The starting design is a nanobody set against a VOC family protein from Alphaproteobacteria. Every gain, loss or tie in binding described here is a computational estimate, as is every structure.

Target sequence: MTPALVPELSVTDWRATQSVLHTLGFTTKYERPDEGFAYLTREGADLMIDQIGTGRDFDSNLTPPLGRGLNLQIRVTDAQSLYAAAQSANLPIPLPLEDKWYRTPAGQEGNRQFIAALPDGYLLRFYQDLGTKP

Starting nanobody: QVQLQESGGGLVQAGGSLRLSCAASGSNSTYMMMGWYRQAPGKQRELVAAILLFGVTLYANSVKGRFTISRDNAANTVYLQMNSLKPEDTAVYYCNVDDLKEVFLWETYWGQGTQVTVSS

In silico complex, binder last:
């Protein structure tokens, strides 16, 4: 079943970005190579990428860094394991793995999270829900 | 703050070669994008080539196969090898650095520019 929200990212090199997303545990559900397009999925999180200048461009003047003002928060079941894979592949990790607890009306909620950057500069915040505590 | 030192421009005959360099100093960030833009008289500035995160390279279609971008990470220096130059490559070439200083904050820096003139 397709998620209610599926981001579509304009990218400068769709094969390079696809490879990085595969390293981050995404799989390609389908692709249209003539358009420089791929649809990717990971644990119920879906993402589209397409090549600037060949696919669904929204602005032909797009230059990196892309995705300014945006980061995508992506829930995962095992942030530690994904972080180790990202480090082993030497991916850019602007925010190293951390456990962050924050106050809510019901107590505190915790995330184990890190941020990786795609080649064009899009930021992906992967998090594992640590649950709640008083 | 990043300081940029550009060099390598000049006058060359069509078919010739030039090599531009741009050294960046003043940052300890490992997450820089470095590249070159150019602006011809009466035209908008355009991307020529860049090295993105994870070493991904990007070239304008007009320079593919003729220009090669490379980076010396130890010297924080980006190079543009320009071969088979054409009169339409005549422009001021600007070094560009985008530095990820803090989480989610890109800082953009531009060189002063170096003239490249290709005579027929």
């Amino acid at each position: 079943m397709t998620p209610a929200l599926v981001p579509e990212l304009s990218v400068t090199d769709w094969r390079a970005t696809q490879s990085v997303l595969h390293t981050l545990g995404f799989t390609t559900k389908y692709e249209r190579p003539d358009e420089g397009f791929a649809y990717l999925t990971r644990e119920g999180a879906d993402l589209m990428i397409d090549q600037i200048g060949t696919g669904r461009d929204f602005d032909s003047n797009l230059t990196p860094p892309l995705g300014r003002g945006l980061n995508l928060q992506i829930r995962v079941t095992d942030a530690q394991s994904l972080y180790a894979a990202a480090q082993s592949a030497n991916l850019p990790i602007p925010l190293p793995l951390e456990d962050k607890w924050y106050r809510t009306p019901a107590g505190q909620e915790g995330n184990r999270q890190f941020i990786a950057a795609l080649p064009d500069g899009y930021l992906l915040r992967f998090y594992q829900d640590l649950g709640t505590k008083p | 703050q990043v300081q940029l030192q550009e060099s390598g421009g000049g006058l060359v005959q069509a078919g010739g070669s030039l090599r531009l360099s741009c050294a960046a100093s003043g940052s300890n960030s490992t997450y820089m994008m470095m590249g070159w833009y150019r602006q011809a008289p009466g035209k908008q500035r355009e991307l020529v080539a860049a090295i993105l995160l994870f070493g991904v390279t990007l070239y304008a279609n007009s320079v593919k196969g003729r220009f090669t971008i490379s980076r010396d990470n130890a010297a924080n220096t980006v190079y543009l090898q320009m071969n088979s130059l054409k009169p339409e490559d005549t422009a001021v070439y600007y070094c560009n650095v985008d530095d990820l200083k803090e989480v989610f904050l890109w800082e953009t820096y531009w060189g002063q520019g170096t003239q490249v003139t290709v005579s027929s």

Numbering runs sequentially along each chain, without an antibody scheme. The nanobody sits on a proline-rich surface made mostly of loops. Its CDR1 spans the target's P92–P94 stretch and P64–P65 pair, while CDR2 lays hydrophobic side chains around target P119. CDR3 reaches target P65, R68, N71 and L123, and framework residues Y37 and L47 rest on target T63. Each trial mutates the nanobody and is compared with the reference, the best design so far, which is initially this one.

Trial 1 combines Y31I, M33A and F54Y. Y31 lies along target P92–P94 and hydrogen-bonds to the I93 backbone, M33 covers target P64, P65 and D120, and F54 meets target V20, L91 and P92. Predicted affinity after these mutations stands below that of the reference. Y54 adds a hydrogen bond to the target's A117 backbone, but I31 has no steady contact, A33 keeps only P65, and nanobody L53 loses its backbone bond to target P119. The smaller CDR1 side chains may give up more than the tyrosine adds.

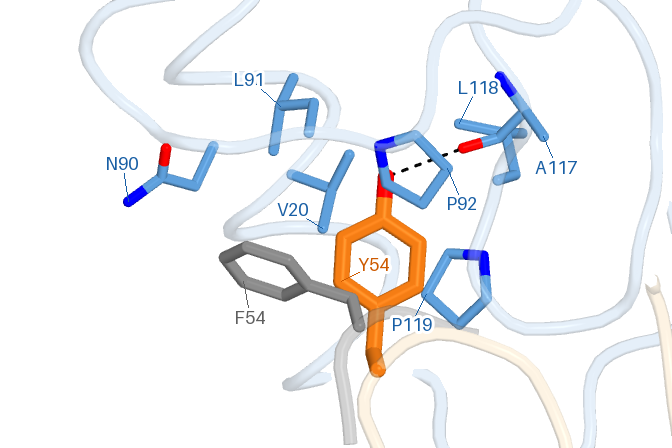
F54Y beside target V20, L91, P92 and A117, with the old side chain gray, the new one orange and target residues blue. Throughout, dashed lines are the polar contacts of just the one model drawn; some don't hold up in repeat predictions, and the text doesn't count them.

Trial 2 makes T30I, F54Y and D98E. T30 has no steady contact, F54 sits against target V20, L91 and P92, and D98 touches target P65 and forms a salt bridge with R68. This nanobody is predicted to bind more tightly, and it becomes the reference. Y54 extends its packing to target A117–P119 and hydrogen-bonds to the A117 backbone, while I30 stays free and E98 keeps P65 without the salt bridge. Tyrosine is a plausible contributor, since it retains the ring and adds a hydroxyl that can satisfy a backbone polar group.

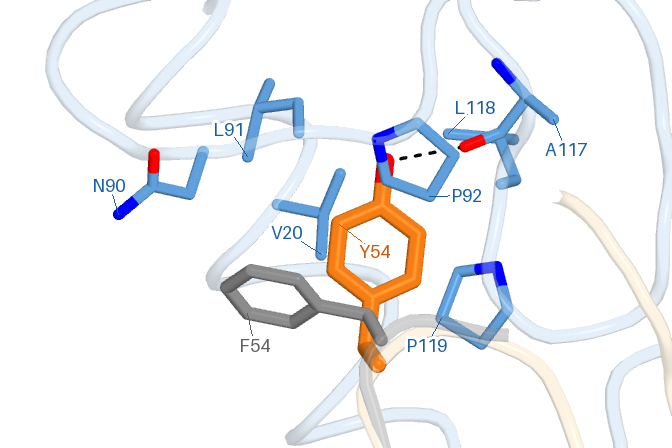
F54Y among target V20, L91, P92 and A117–P119.

Trial 3 brings L52T, L58F and F104M. L52 contacts target T12, P64 and D120, L58 contacts target T12, F58 and P64, and F104 contacts target N71, I115 and L123. As a result, computed affinity decreases sharply. No reliable binding arrangement emerges, so contacts cannot show why, although reshaping both leucines over P64 could spoil a close fit.

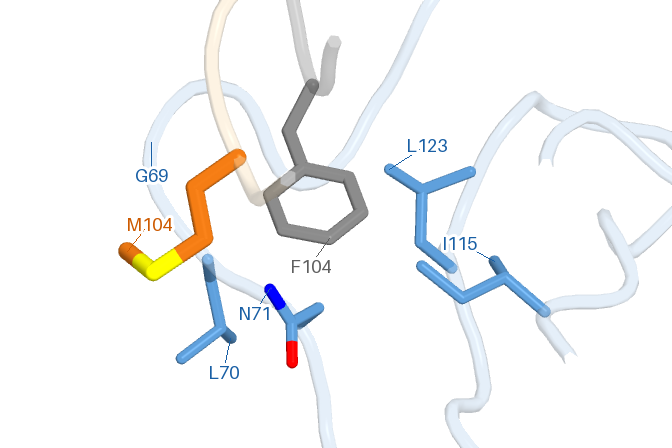
F104M near target N71, I115 and L123.

Trial 4 tests Y31G, L53F and Y54T. Both tyrosines hydrogen-bond to the target's backbone and flank its P92, while L53 touches target P92 and P119 and makes a backbone bond to the latter. Modelled affinity falls far below that of the reference. The placement is too uncertain to read, but glycine and threonine offer little of the surface that the rings supply.

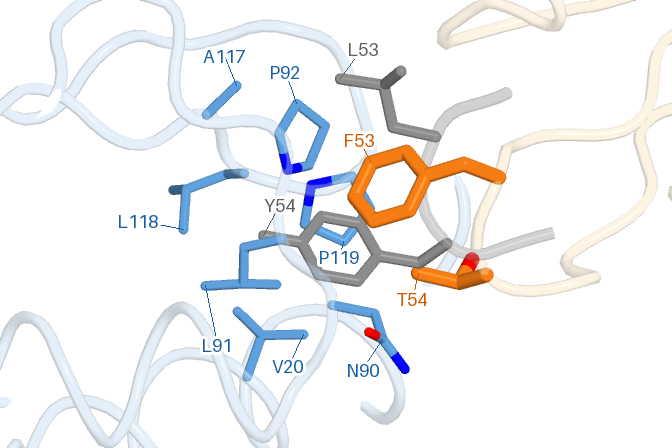
L53F and Y54T near target V20, P92 and P119.

Trial 5 introduces Y31D, L52F and F104Y. The original residues lie, respectively, on target P92–P94, on T12, P64 and D120, and on N71, I115 and L123. The variant is expected to bind much more loosely, and it finds no dependable pose. A charge beside the prolines or a bulky ring at 52 could be responsible.

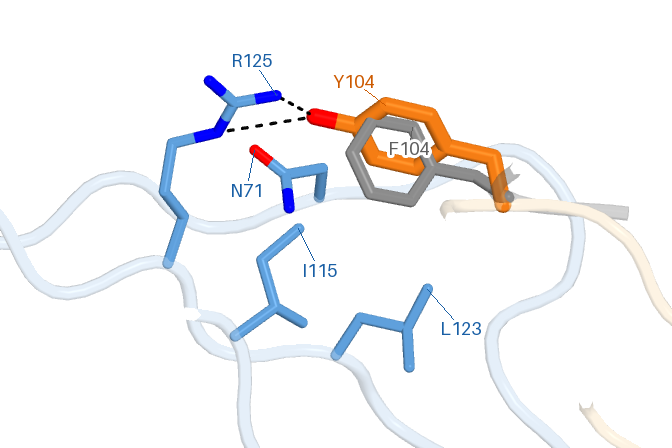
F104Y near target N71, I115, L123 and R125.

Trial 6 makes Y54M, L58Y and Y59N. Y54 bridges target V20, L91, P92 and A117–P119, L58 rests on target T12, F58 and P64, and Y59 has no lasting contact. With these mutations, predicted affinity decreases. Y58 gains a hydrogen bond to target D120 but leaves F58, M54 loses target V20, A117 and L118, and nanobody Y31 releases target I93. The new polar contact apparently cannot repay the lost packing and backbone bonds.

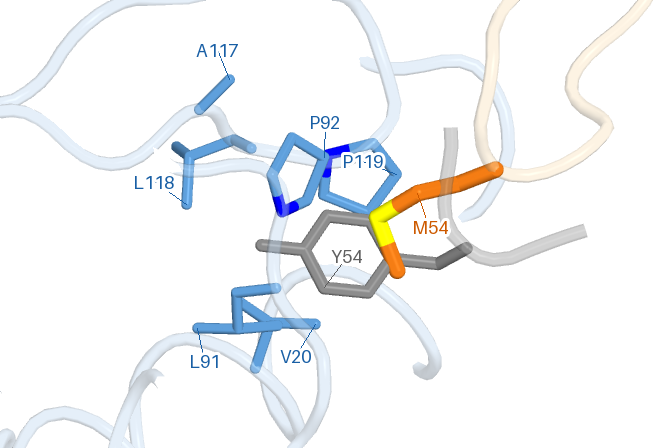
Y54M beside target L91, P92 and P119.

Trial 7 joins Y31I, M33A and F104G. Y31 covers target P92–P94, M33 covers target P64, P65 and D120, and F104 reaches target N71, I115 and L123. Computed affinity ends up far below that of the reference. I31 and G104 make no steady contact, A33 holds only P64, and nanobody L53 again loses its backbone bond. Trial 1 shares this loss and the two CDR1 mutations, hinting that the pair unsettles neighbouring CDR2.

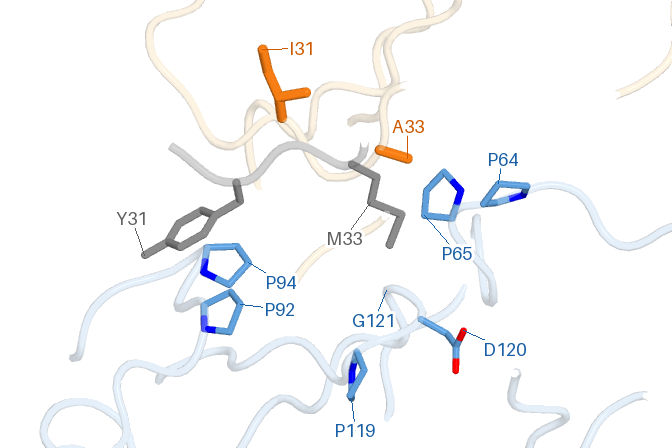
M33A and Y31I near target P64, P65, P92 and P94.

Trial 8 combines L53N, Y54M and L58Q. L53 and Y54 grip the target around P92 and P119, each with a bond to its backbone, and L58 lies on target T12, F58 and P64. This nanobody is predicted to bind more loosely. The pose shifts, both bonds disappear and Q58 touches only target T63, while nanobody I30 displaces Y31 at target P92 and I93. Polar amides are probably poor substitutes for leucine on this largely nonpolar surface.

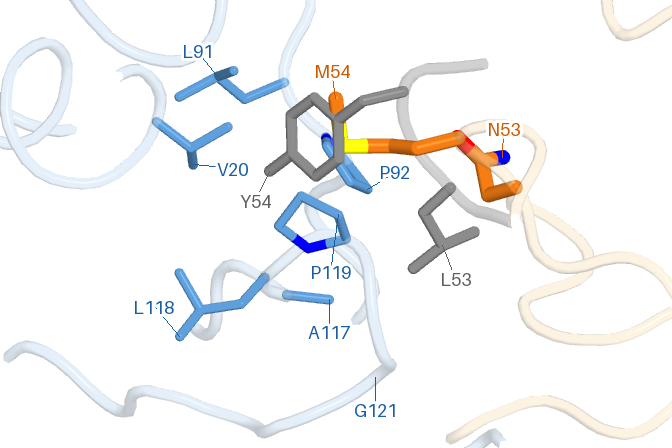
Y54M and L53N near target V20, P92 and P119.

Trial 9 tries Y31F, L52M and L100G. Y31 contacts target P92–P94, L52 contacts target T12, P64 and D120, and L100 contacts target P94. Modelled affinity drops steeply as a result, and no trustworthy pose remains to explain it. The first two mutations look conservative, but methionine lacks leucine's branched shape, and glycine at 100 both removes packing and may loosen CDR3.

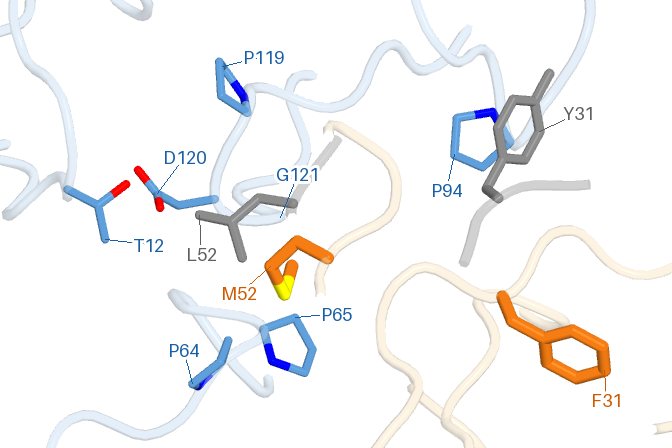
L52M and Y31F near target T12, P64, P94 and D120.

Trial 10 makes G55N, T57K and T108S. G55 and T57 have no steady target contact, and T108 only grazes target R68. Predicted affinity stands above that of the reference, so all three mutations are carried forward. N55 stays free, K57 brushes target R56, and S108 still grazes R68. These contacts do not explain the gain, which might come from loop conformation.

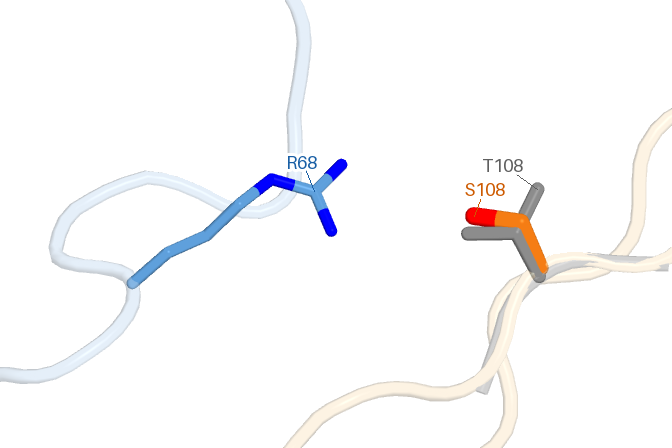
T108S beside target R68.

Trial 11 tests Y31N, Y54F and Y59G. In the new reference Y31 no longer holds the target steadily, Y54 retains its packing and its bond to target A117, and Y59 skims target R56 and F58. The variant is computed to bind more loosely. N31 only brushes target P92 and I93, G59 has no steady contact, and nanobody N61 leaves target D57. F54 keeps most of the packing but cannot make the hydrogen bond, which supports a role for the hydroxyl without isolating it.

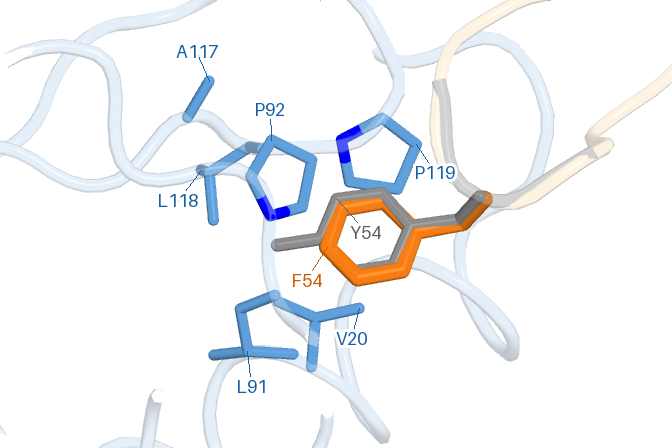
Y54F among target V20, L91, P92 and A117–P119.

Trial 12 brings S29G, Y31I and L105I, at positions with no steady target contact. As a result, predicted affinity increases, and this design becomes the reference. The new residues make no steady contact either, though nanobody V56 gains target T12, so the effect is presumably indirect. Y31I also appears in trials 1 and 7, but there it accompanies M33A and removes a tyrosine that is still engaged. A mutation's value may depend on its background.

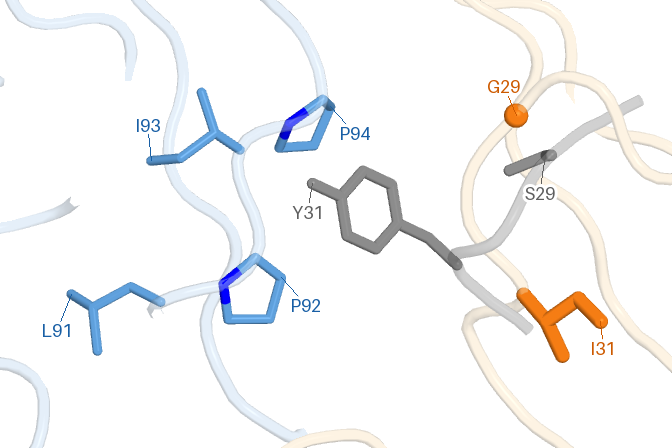
Y31I and S29G near target L91–P94.

Trial 13 introduces E98N, D99E and F104G. E98 touches target P65 and now forms a salt bridge with R68, D99 has no steady contact, and F104 rests on target N71. Expected affinity stands about level with that of the reference, which is kept. N98 retains P65 without the salt bridge, and E99 and G104 are free. Neither the bridge nor the ring seems essential here, perhaps because water competes for the charges and the ring is only lightly engaged.

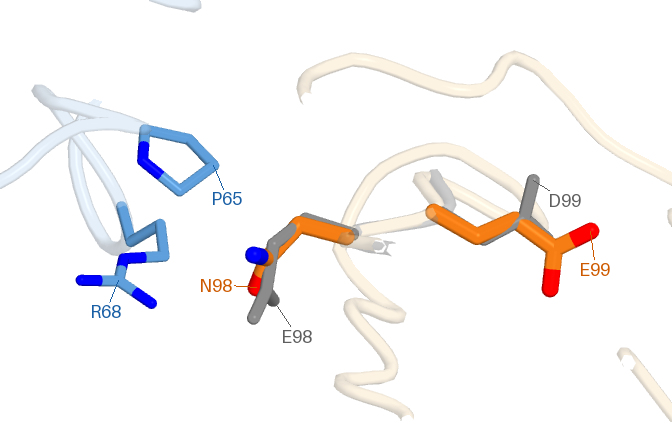
E98N and D99E near target P65 and R68.

Trial 14 combines L52R, L58F and F104M. L52 nestles among target T12, P64, P119 and D120, L58 lies on target T12, F58 and P64, and F104 meets target N71. This nanobody is predicted to bind far more loosely. R52 keeps only P64 and forms no salt bridge with D120, the new phenylalanine at 58 disengages, and nanobody L53 loses its backbone bond. Since M104 still touches target N71 and adds L70, the damage more likely lies in CDR2.

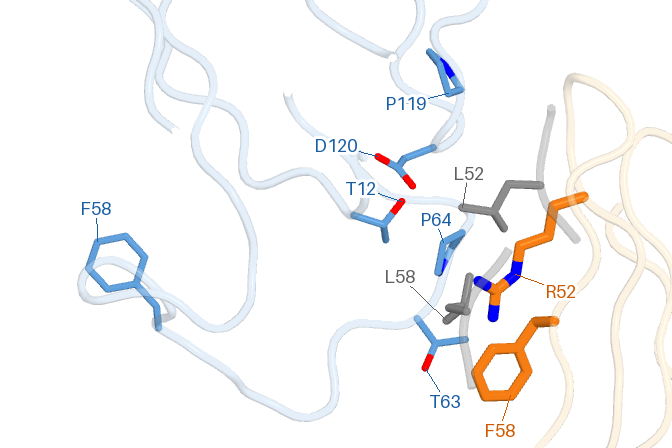
L52R and L58F near target T12, F58, P64 and D120.

Trial 15 makes I30W, L53V and W106D. I30 now lies along target P92–P94, L53 touches target P92 and P119 with a backbone bond to P119, and W106 covers target P65 and R68. Computed affinity decreases greatly. W30 trades P94 for L91, V53 lacks the backbone bond, and D106 gains a salt bridge with R68 but abandons P65, as does nanobody M33. A charge pair seems poor compensation for uncovering prolines and losing that bond.

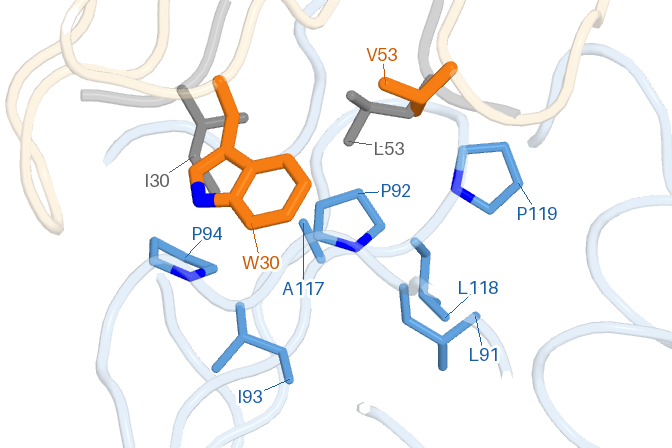
I30W and L53V near target L91–P94 and P119.

Trial 16 tries L52Y, K57L and F104M. L52 contacts target T12, P64, P119 and D120, K57 grazes target T12, and F104 touches target N71. Predicted affinity stands far below that of the reference. M104 spreads over target G69–N71, but L57 is free, Y52 loses P119 and D120, and nanobody L53 loses its backbone bond. As with arginine, the larger side chain at 52 may push CDR2 away from P119.

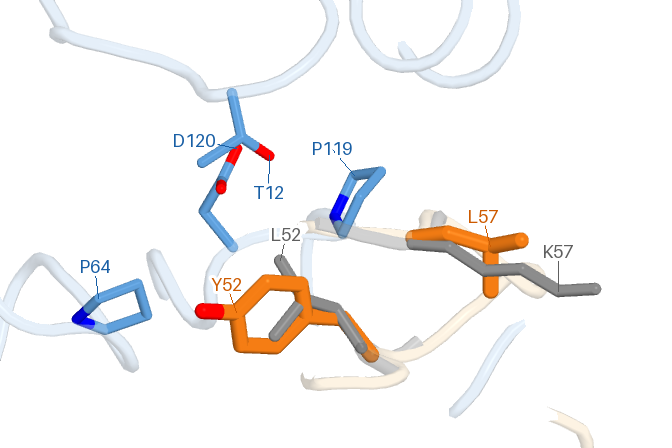
L52Y and K57L near target T12, P64, P119 and D120.

The best design overall is that of trial 12, carrying S29G, T30I, Y31I, F54Y, G55N, T57K, D98E, L105I and T108S. It is predicted to bind far better than the starting nanobody, with a confidently modelled interface.

Final nanobody: QVQLQESGGGLVQAGGSLRLSCAASGSNGIIMMMGWYRQAPGKQRELVAAILLYNVKLYANSVKGRFTISRDNAANTVYLQMNSLKPEDTAVYYCNVEDLKEVFIWESYWGQGTQVTVSS

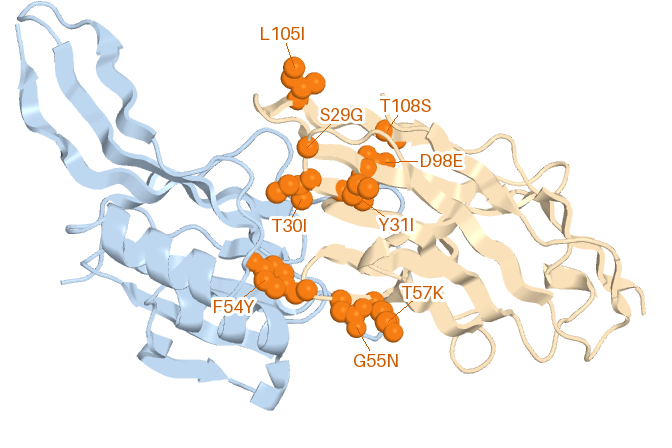
The final complex, with the target pale blue, the nanobody pale orange and side chains that differ from the start as orange spheres.

For this target, the predictions favor close nonpolar packing on the prolines, secured by hydrogen bonds to the backbone, with CDR2 carrying much of the interface. They favor leucine at nanobody position 52, among target T12, P64, P119 and D120: every variant replacing it, whether with a smaller, larger or charged residue, is predicted to be far weaker. They also favor leucine at 53, with its backbone bond to target P119, leucine at 58 on target T12, F58 and P64, and tyrosine at 54, with its ring against target V20, L91 and P92 and its bond to A117.

Around that core, the models favor hydrophobic cover from I30 on target P92–P94, M33 on P64 and P65, L100 on P94 and L123, and W106 on P65 and R68. Position 31 appears tolerant once it has left the target, and the ring at 104 and the salt bridge from 98 look dispensable in the final background. Because mutations always come in groups, each preference is an inference. The predictions argue against shrinking M33, putting bulky or polar residues in place of the CDR2 leucines, and trading proline packing for a new charge pair or side-chain hydrogen bond.